# Notebook: Nanobody Mutations Against Ribosomal Protein L7ae

The target was the 50S ribosomal protein L7ae from Bacillota, possibly one domain of it. The binder was a nanobody, numbered sequentially along its chain. All structures and binding effects below were computed, not measured; they are plausible, but remain predictions.

Target sequence: MNLDLLKRSNKSVGTKQAIKAVQKGLAVQVLIAEDAESHIVTPLYELCAEKNVEVIKVDSMAALGKACGIDVGTASVAILK

Starting design: QVQLVESVGGLVQPGDSLRLSCAASGPTFDNYAMAWFRQVPGKEREFVSHITRTGFPFYADSVEGRFTISRDSAKRTVYLQMNTLAPEDTAAYYCAAVDPGVYYPDDPSSYDSWGQGTLVTVSS

A model of the two together, with the target as the first chain:
């Protein structure tokens, strides 16, 4: 799956930032990396289920970070309204 | 119970365009994320395109820039506009749907409902 469209998307990068975006009702969907540490991302999964926010799984933090235009991996990204 | 019906495909020449549609029956179309997959005989189903509930698209690398996915809530229909068709695009095309929570858009096992498929042939 090509993630290049994320580079131009309005987004919050990182699990803490994604949690804040979902709490504020600003997130339309969230992407979470398969290789992310479970205890880090579990609160985001639970919040998305509560708020009925779509969660898209991607293969790796490296791929997700690259798609966001950063040199490091990221566990989570929220796509914003 | 979501039922998916693809439009009739076709036989086209290289460089031609074709638009597929997928009509969904059911009261909750807006709750579904939708996708197109394709299959060549003897190979596994290949991800083509996905559109989220909110209309955000994703594409396979092989079709990015040539294909466009869209959705129309009033018609309960997902479209795949296929431009610049090449012989390697020859396949059976399948529409798929999921009532999403957590899923992999490019994995066929994520999808709960499937159309019967429609054949697209691009002559060589």

In the starting model, two binder loops did most of the work. In CDR2, F56 sat against the target's L5, L6, S9 and I79, while F58 covered the target's M1, L3 and I56. R53 paired with the target's acidic E54, and T52 hydrogen-bonded to its Q29. In CDR3, G101 and Y103 made backbone hydrogen bonds to a target strand at V55 and K57. V102, Y104, P105 and D106 filled in around them.

## Y59E

The first candidate changed Y to E at position 59, late in CDR2. The mutation was predicted to be detrimental to binding, relative to the parent. Y59 had rested on the target's L5 and shared a backbone hydrogen bond with its N2. E59 kept the backbone bond but lost the L5 contact, although the binder's P57 moved onto L5 and its E64 bonded to N2. A charged side chain was probably a poor substitute for an aromatic ring beside leucine. The parent stayed.

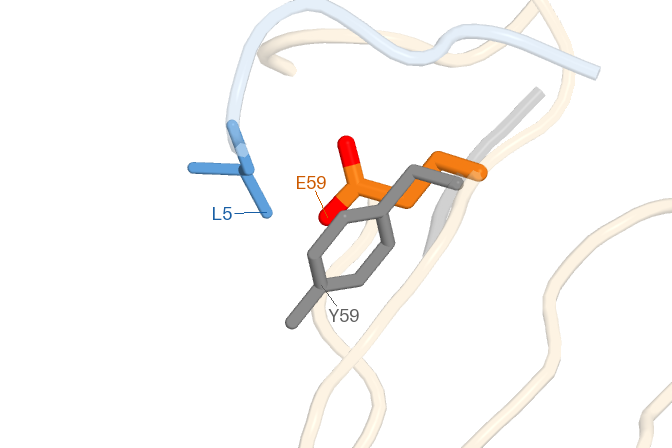
Close-up of Y59E, with the old side chain in gray, the new one in orange and the target's L5 in blue. The close-ups each come from a single predicted structure, whose polar contacts are dashed; the description keeps to bonds found in a majority of the models.

## F56K

This candidate changed F to K at position 56 in CDR2. Relative to the parent, it was modelled as a much poorer binder. F56 had been buried against the target's L5, L6, S9 and I79; K56 could not be placed reliably. The likely reason is that a charged lysine suited this largely greasy patch badly. The parent stayed.

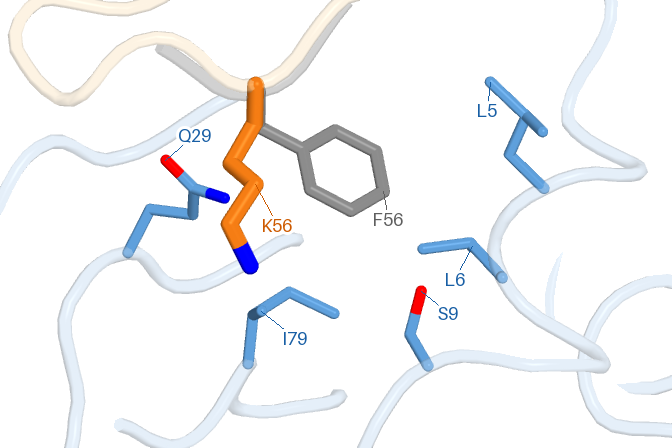
Close-up of F56K, the variant laid onto the earlier design's pose, with the target's L5, L6, S9, Q29 and I79.

## Y103F

Here Y became F at position 103 in CDR3, which removed only a hydroxyl. The predicted effect was that binding would get much weaker. Y103 had hydrogen-bonded to the target's E54 through its side chain. F103 kept the backbone bonds to V55 and K57 and still touched E54 and I56, but that side-chain bond was gone. The binder's T52 and T54 also lost their bonds to the target's Q29. Losing the polar hydroxyl beside an acidic residue may explain much of the drop. The parent stayed.

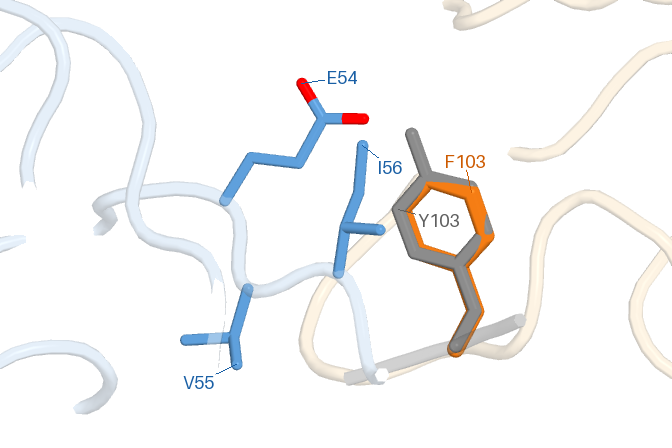
Close-up of Y103F, with the target's E54, V55 and I56.

## T52P

This candidate put P in place of T at position 52 in CDR2. The thing to know about it is that it was predicted to strengthen the interaction with the target. The contacts were mixed. T52's hydrogen bond to the target's Q29 disappeared, though P52 still touched Q29, and the R53 salt bridge with E54 was lost. In return, T54 bonded to the backbone of the target's V28, and the backbone of F56 bonded to Q29. Proline's rigidity may have steadied the loop, but the contacts do not prove it. T52P became the new parent.

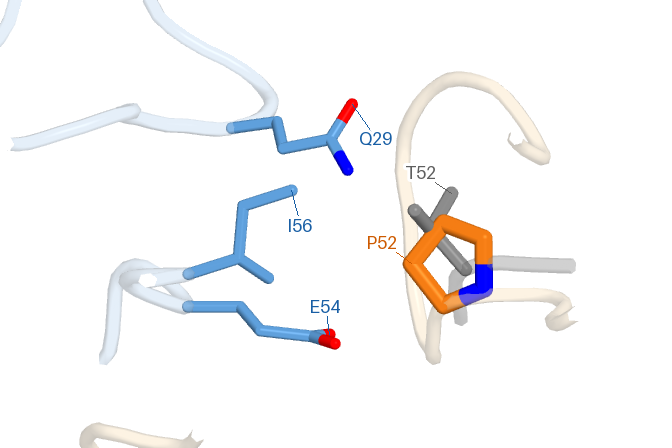
Close-up of T52P, with the target's Q29, E54 and I56.

## F58I

Position 58, in CDR2, went from F to I. Entry for this mutation: relative to the parent, predicted binding deteriorated sharply. F58 had covered the target's M1, L3, L5, L6 and I56, whereas I58 reached only M1 and I56. The smaller side chain, lacking an aromatic ring, probably left part of the hydrophobic surface uncovered. The T52P parent stayed.

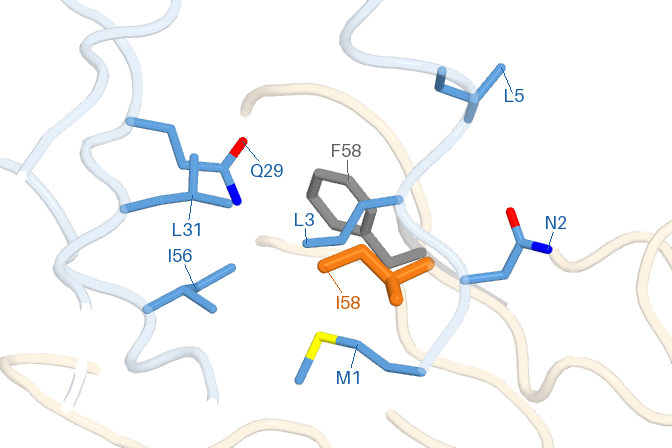
Close-up of F58I, with the target's M1, N2, L3, L5, Q29, L31 and I56.

## R53E

This candidate reversed the charge at position 53 in CDR2, R to E. Put simply, it was predicted to make the binder stick to the target far less tightly. R53's side chain had bonded to the backbone of the target's N52, and its own backbone to E54. E53 had no dependable placement. Repulsion between two acidic residues, E53 and the target's E54, is the likely problem. The parent stayed.

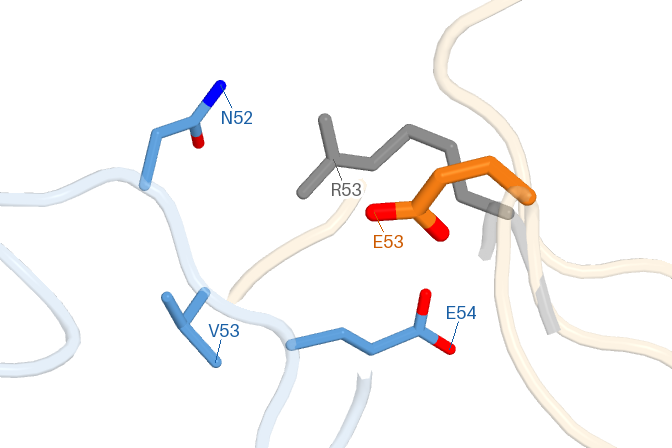
Close-up of R53E, the variant laid onto the earlier design's pose, with the target's N52, V53 and E54.

## Y59G with Y103R

Two mutations were made together: Y to G at position 59 and Y to R at position 103. The pair was predicted to be strongly detrimental to binding, relative to the parent. Y59 had shared a backbone bond with the target's N2, and Y103 had engaged E54, V55, I56 and K57. Neither replacement settled into a reliable position. Both tyrosine rings were lost at once, which may have hurt, but this candidate could not divide the blame. The parent stayed.

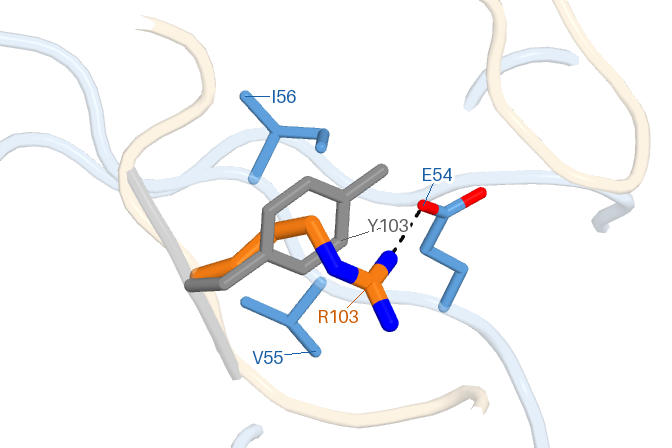
Close-up of Y103R from the paired candidate, with the target's E54, V55 and I56.

## V102A

V was trimmed to A at position 102 in CDR3. Relative to the parent, this was predicted to give an equivalent binder. Both V102 and A102 touched the target's Y45, V55 and K57, and the binder's Y104 gained a contact with V58. The smaller side chain was apparently enough to keep the same neighbours. With no predicted gain, the parent stayed.

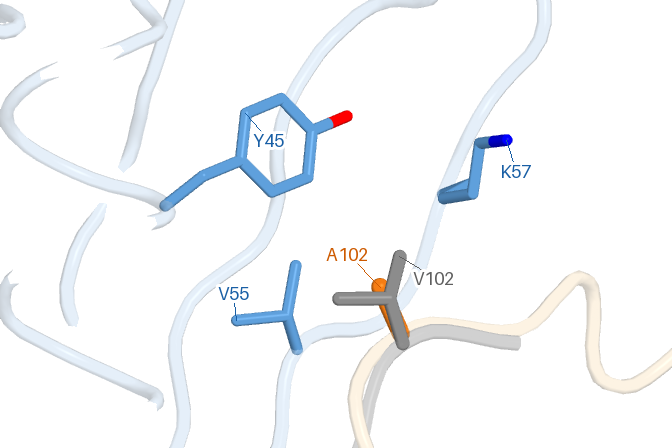
Close-up of V102A, with the target's Y45, V55 and K57.

## H50N

H became N at position 50, at the start of CDR2. The predicted effect was that binding would get weaker. H50 had only grazed the target's Q29 and I56, and N50 held no lasting contact. Nearby, P52 came away from Q29 and Y104 from E34. Asparagine's smaller, non-aromatic side chain may have supported this region less well. The parent stayed.

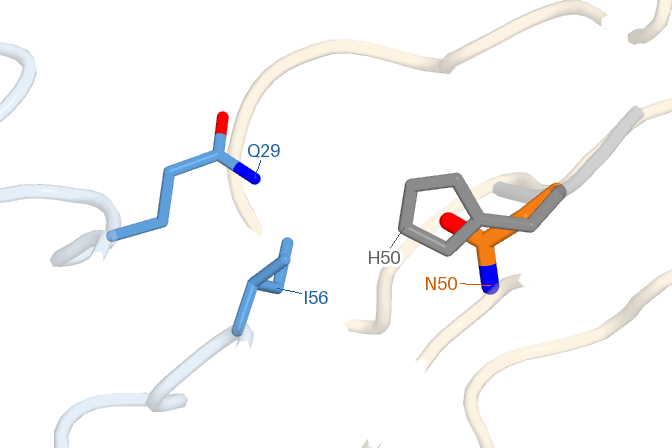
Close-up of H50N, with the target's Q29 and I56.

## G101P

This candidate replaced G with P at position 101 in CDR3. The thing to know about it is that it was predicted to weaken the interaction with the target severely. G101 had paired backbone to backbone with the target's V55, and P101 could not be placed with confidence. Proline's restricted backbone probably did not suit that pairing. The parent stayed.

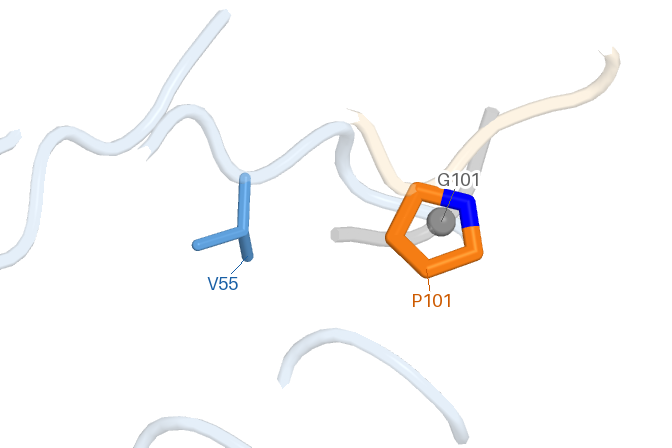
Close-up of G101P, the variant laid onto the earlier design's pose, with the target's V55.

## A33G with G101K

Two mutations came together: A to G at position 33 in CDR1, and G to K at position 101 in CDR3. Entry for the pair: relative to the parent, predicted binding deteriorated badly. Yet position 33 still lay only lightly against the target's E54, and K101 kept the backbone bond to V55. The contacts do not explain the drop, nor show which mutation caused it. The parent stayed.

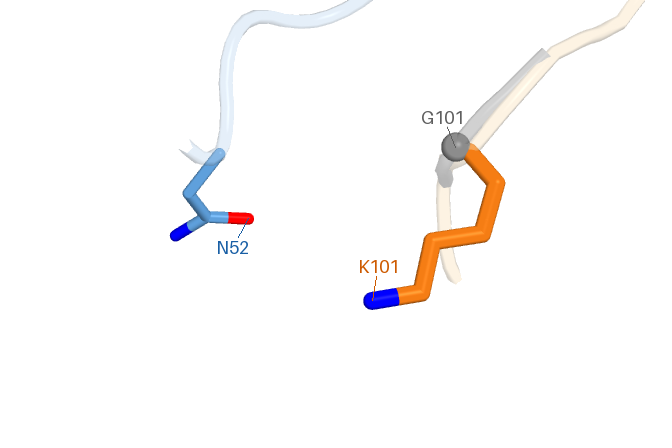
Close-up of G101K from the paired candidate, with the target's N52.

## F58L

Position 58 was tried again, this time F to L. Put simply, the mutation was predicted to make the binder hold the target far less tightly. L58 touched only M1 of the five target residues F58 had covered. R53 regained its salt bridge with E54, but F56 lost its backbone bond to Q29. As with isoleucine, a smaller, non-aromatic side chain probably covered too little. The parent stayed.

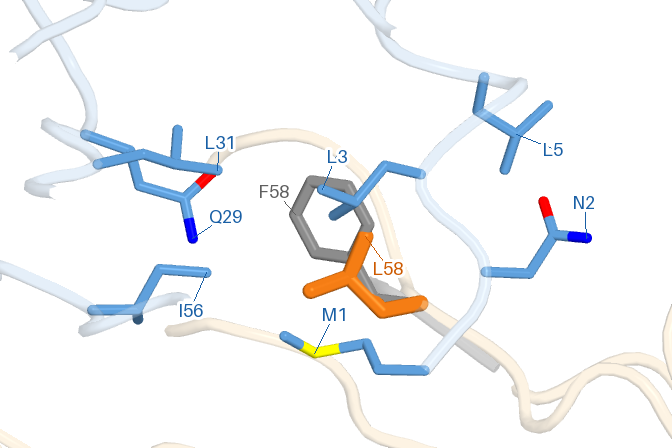
Close-up of F58L, with the target's M1, N2, L3, L5, Q29, L31 and I56.

## Y103R

Here Y to R at position 103 was made alone. It was predicted to be highly detrimental to binding, relative to the parent. R103 formed a salt bridge with the target's E54 and kept the backbone bonds to V55 and K57. However, it lost the contact with I56, while T54's bond to the V28 backbone and P100's contact with E54 also vanished. The added charge attraction apparently did not make up for the lost aromatic ring. The parent stayed.

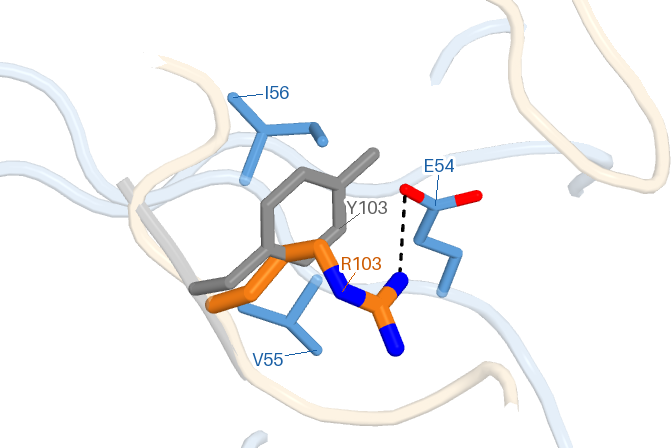
Close-up of Y103R, with the target's E54, V55 and I56.

## F56I with G101L

Two mutations were combined: F to I at position 56 in CDR2 and G to L at position 101 in CDR3. Relative to the parent, the pair was modelled as a better binder. I56 kept F56's contacts with the target's L5 and I79 and its backbone bond to Q29. L101 kept the backbone bond to V55 and added contacts with A49 and N52. That extra surface may have helped, but the two effects were never separated. Both mutations were carried into the new parent.

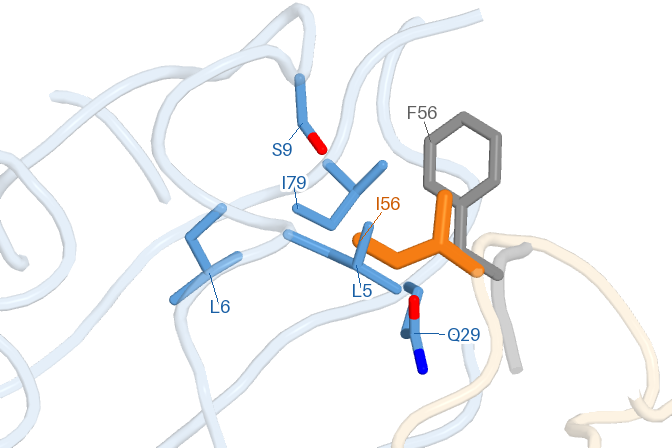
Close-up of F56I from the paired candidate, with the target's L5, L6, S9, Q29 and I79.

## G55V

G became V at position 55 in CDR2. The predicted effect was that binding would get much weaker. The binder's G55 had lain lightly near the target's V28 and Q29; its replacement held no stable contact, and neighbouring I56 lost its backbone bond to Q29. The bulkier side chain probably disturbed a tight stretch of loop. The parent stayed.

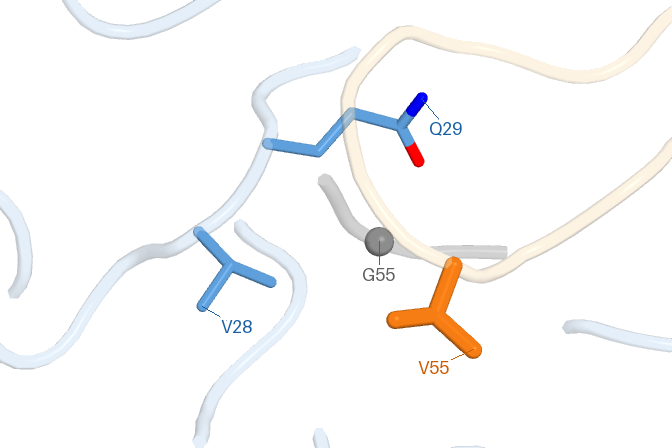
Close-up of G55V, with the target's V28 and Q29.

## Y104D

Y was changed to D at position 104 in CDR3. The thing to know about this mutation is that it was predicted to strengthen the interaction with the target. Y104 had hydrogen-bonded to the target's E34 and touched K57. D104 kept K57 but sat near the acidic E34 and D59. L101 gained a contact with E54, while T54 lost one with V28. Attraction to the positively charged K57 may have outweighed the nearby like charges, though the contacts leave this uncertain. Y104D became the new parent.

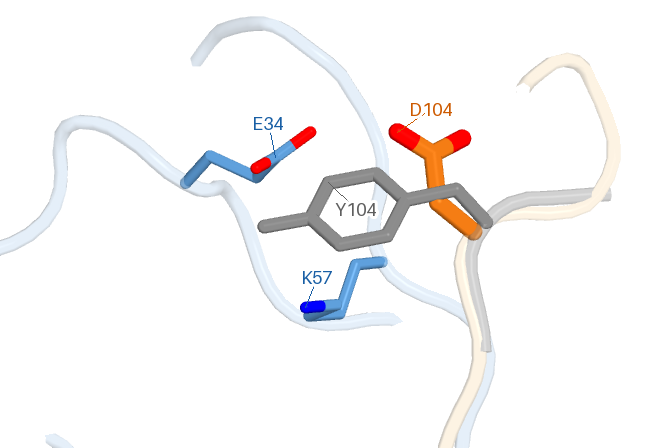
Close-up of Y104D, with the target's E34 and K57.

## F58I, revisited

F to I at position 58 was repeated on the updated design. Entry for this mutation: relative to the parent, predicted binding again fell sharply. I58 kept the target's M1, L3 and I56 but lost L6 and L31, and the binder's F47 came away from M1. The same loss of aromatic bulk is the likely reason. The parent stayed.

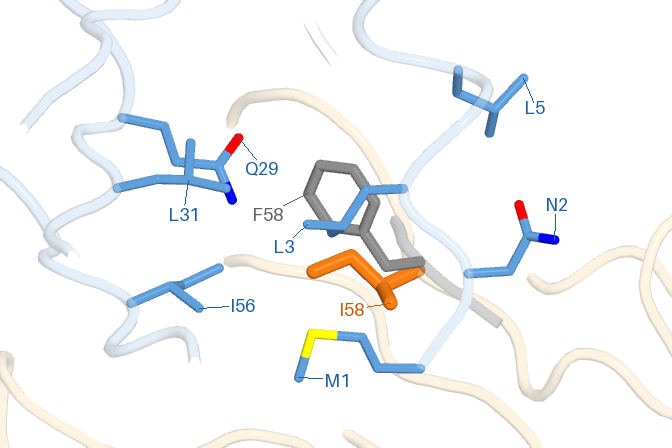
Close-up of F58I, with the target's M1, N2, L3, L5, Q29, L31 and I56.

## The final design

The best design was therefore the Y104D parent, carrying T52P, F56I, G101L and Y104D. It was predicted to bind far better than the starting design, with a confidently modelled interface.

Final design: QVQLVESVGGLVQPGDSLRLSCAASGPTFDNYAMAWFRQVPGKEREFVSHIPRTGIPFYADSVEGRFTISRDSAKRTVYLQMNTLAPEDTAAYYCAAVDPLVYDPDDPSSYDSWGQGTLVTVSS

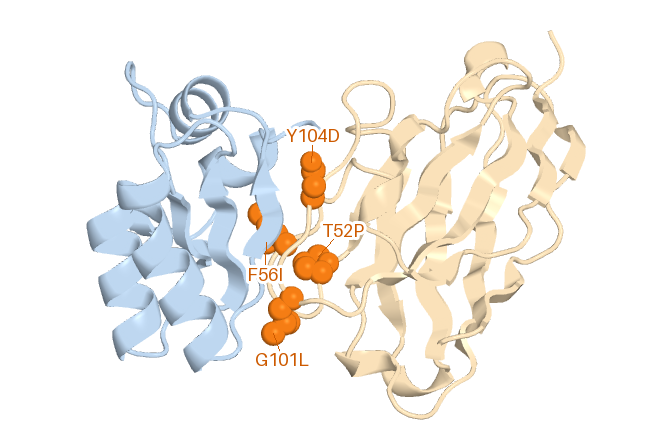
The whole final complex, with the target in pale blue, the binder in pale orange and the side chains that differ from the start as orange spheres.

## What this target wants from a binder

The predictions favor a large aromatic side chain at position 58, over the target's M1, L3, L6, L31 and I56; isoleucine and leucine both fell well short. They also favor tyrosine at 103, where hydroxyl and ring both seemed to matter: neither phenylalanine nor arginine sufficed.

Position 56 needs a hydrophobic side chain against L5 and I79. Isoleucine was accepted alongside G101L, while lysine was not. At 59, tyrosine was favored over glutamate; glycine was tried only with Y103R, so its own effect is unknown.

Near the target's E54, arginine at 53 is favored and an acid is best avoided. Aspartate was nonetheless favored at 104, beside K57, so charge has to be judged position by position.

Loop shape appears to matter too. Proline was favored at 52 but not at 101, where leucine arrived with F56I and lysine failed alongside A33G. Glycine is the safer choice at 55, and histidine at 50 was favored over asparagine. Position 102 tolerated either valine or alanine.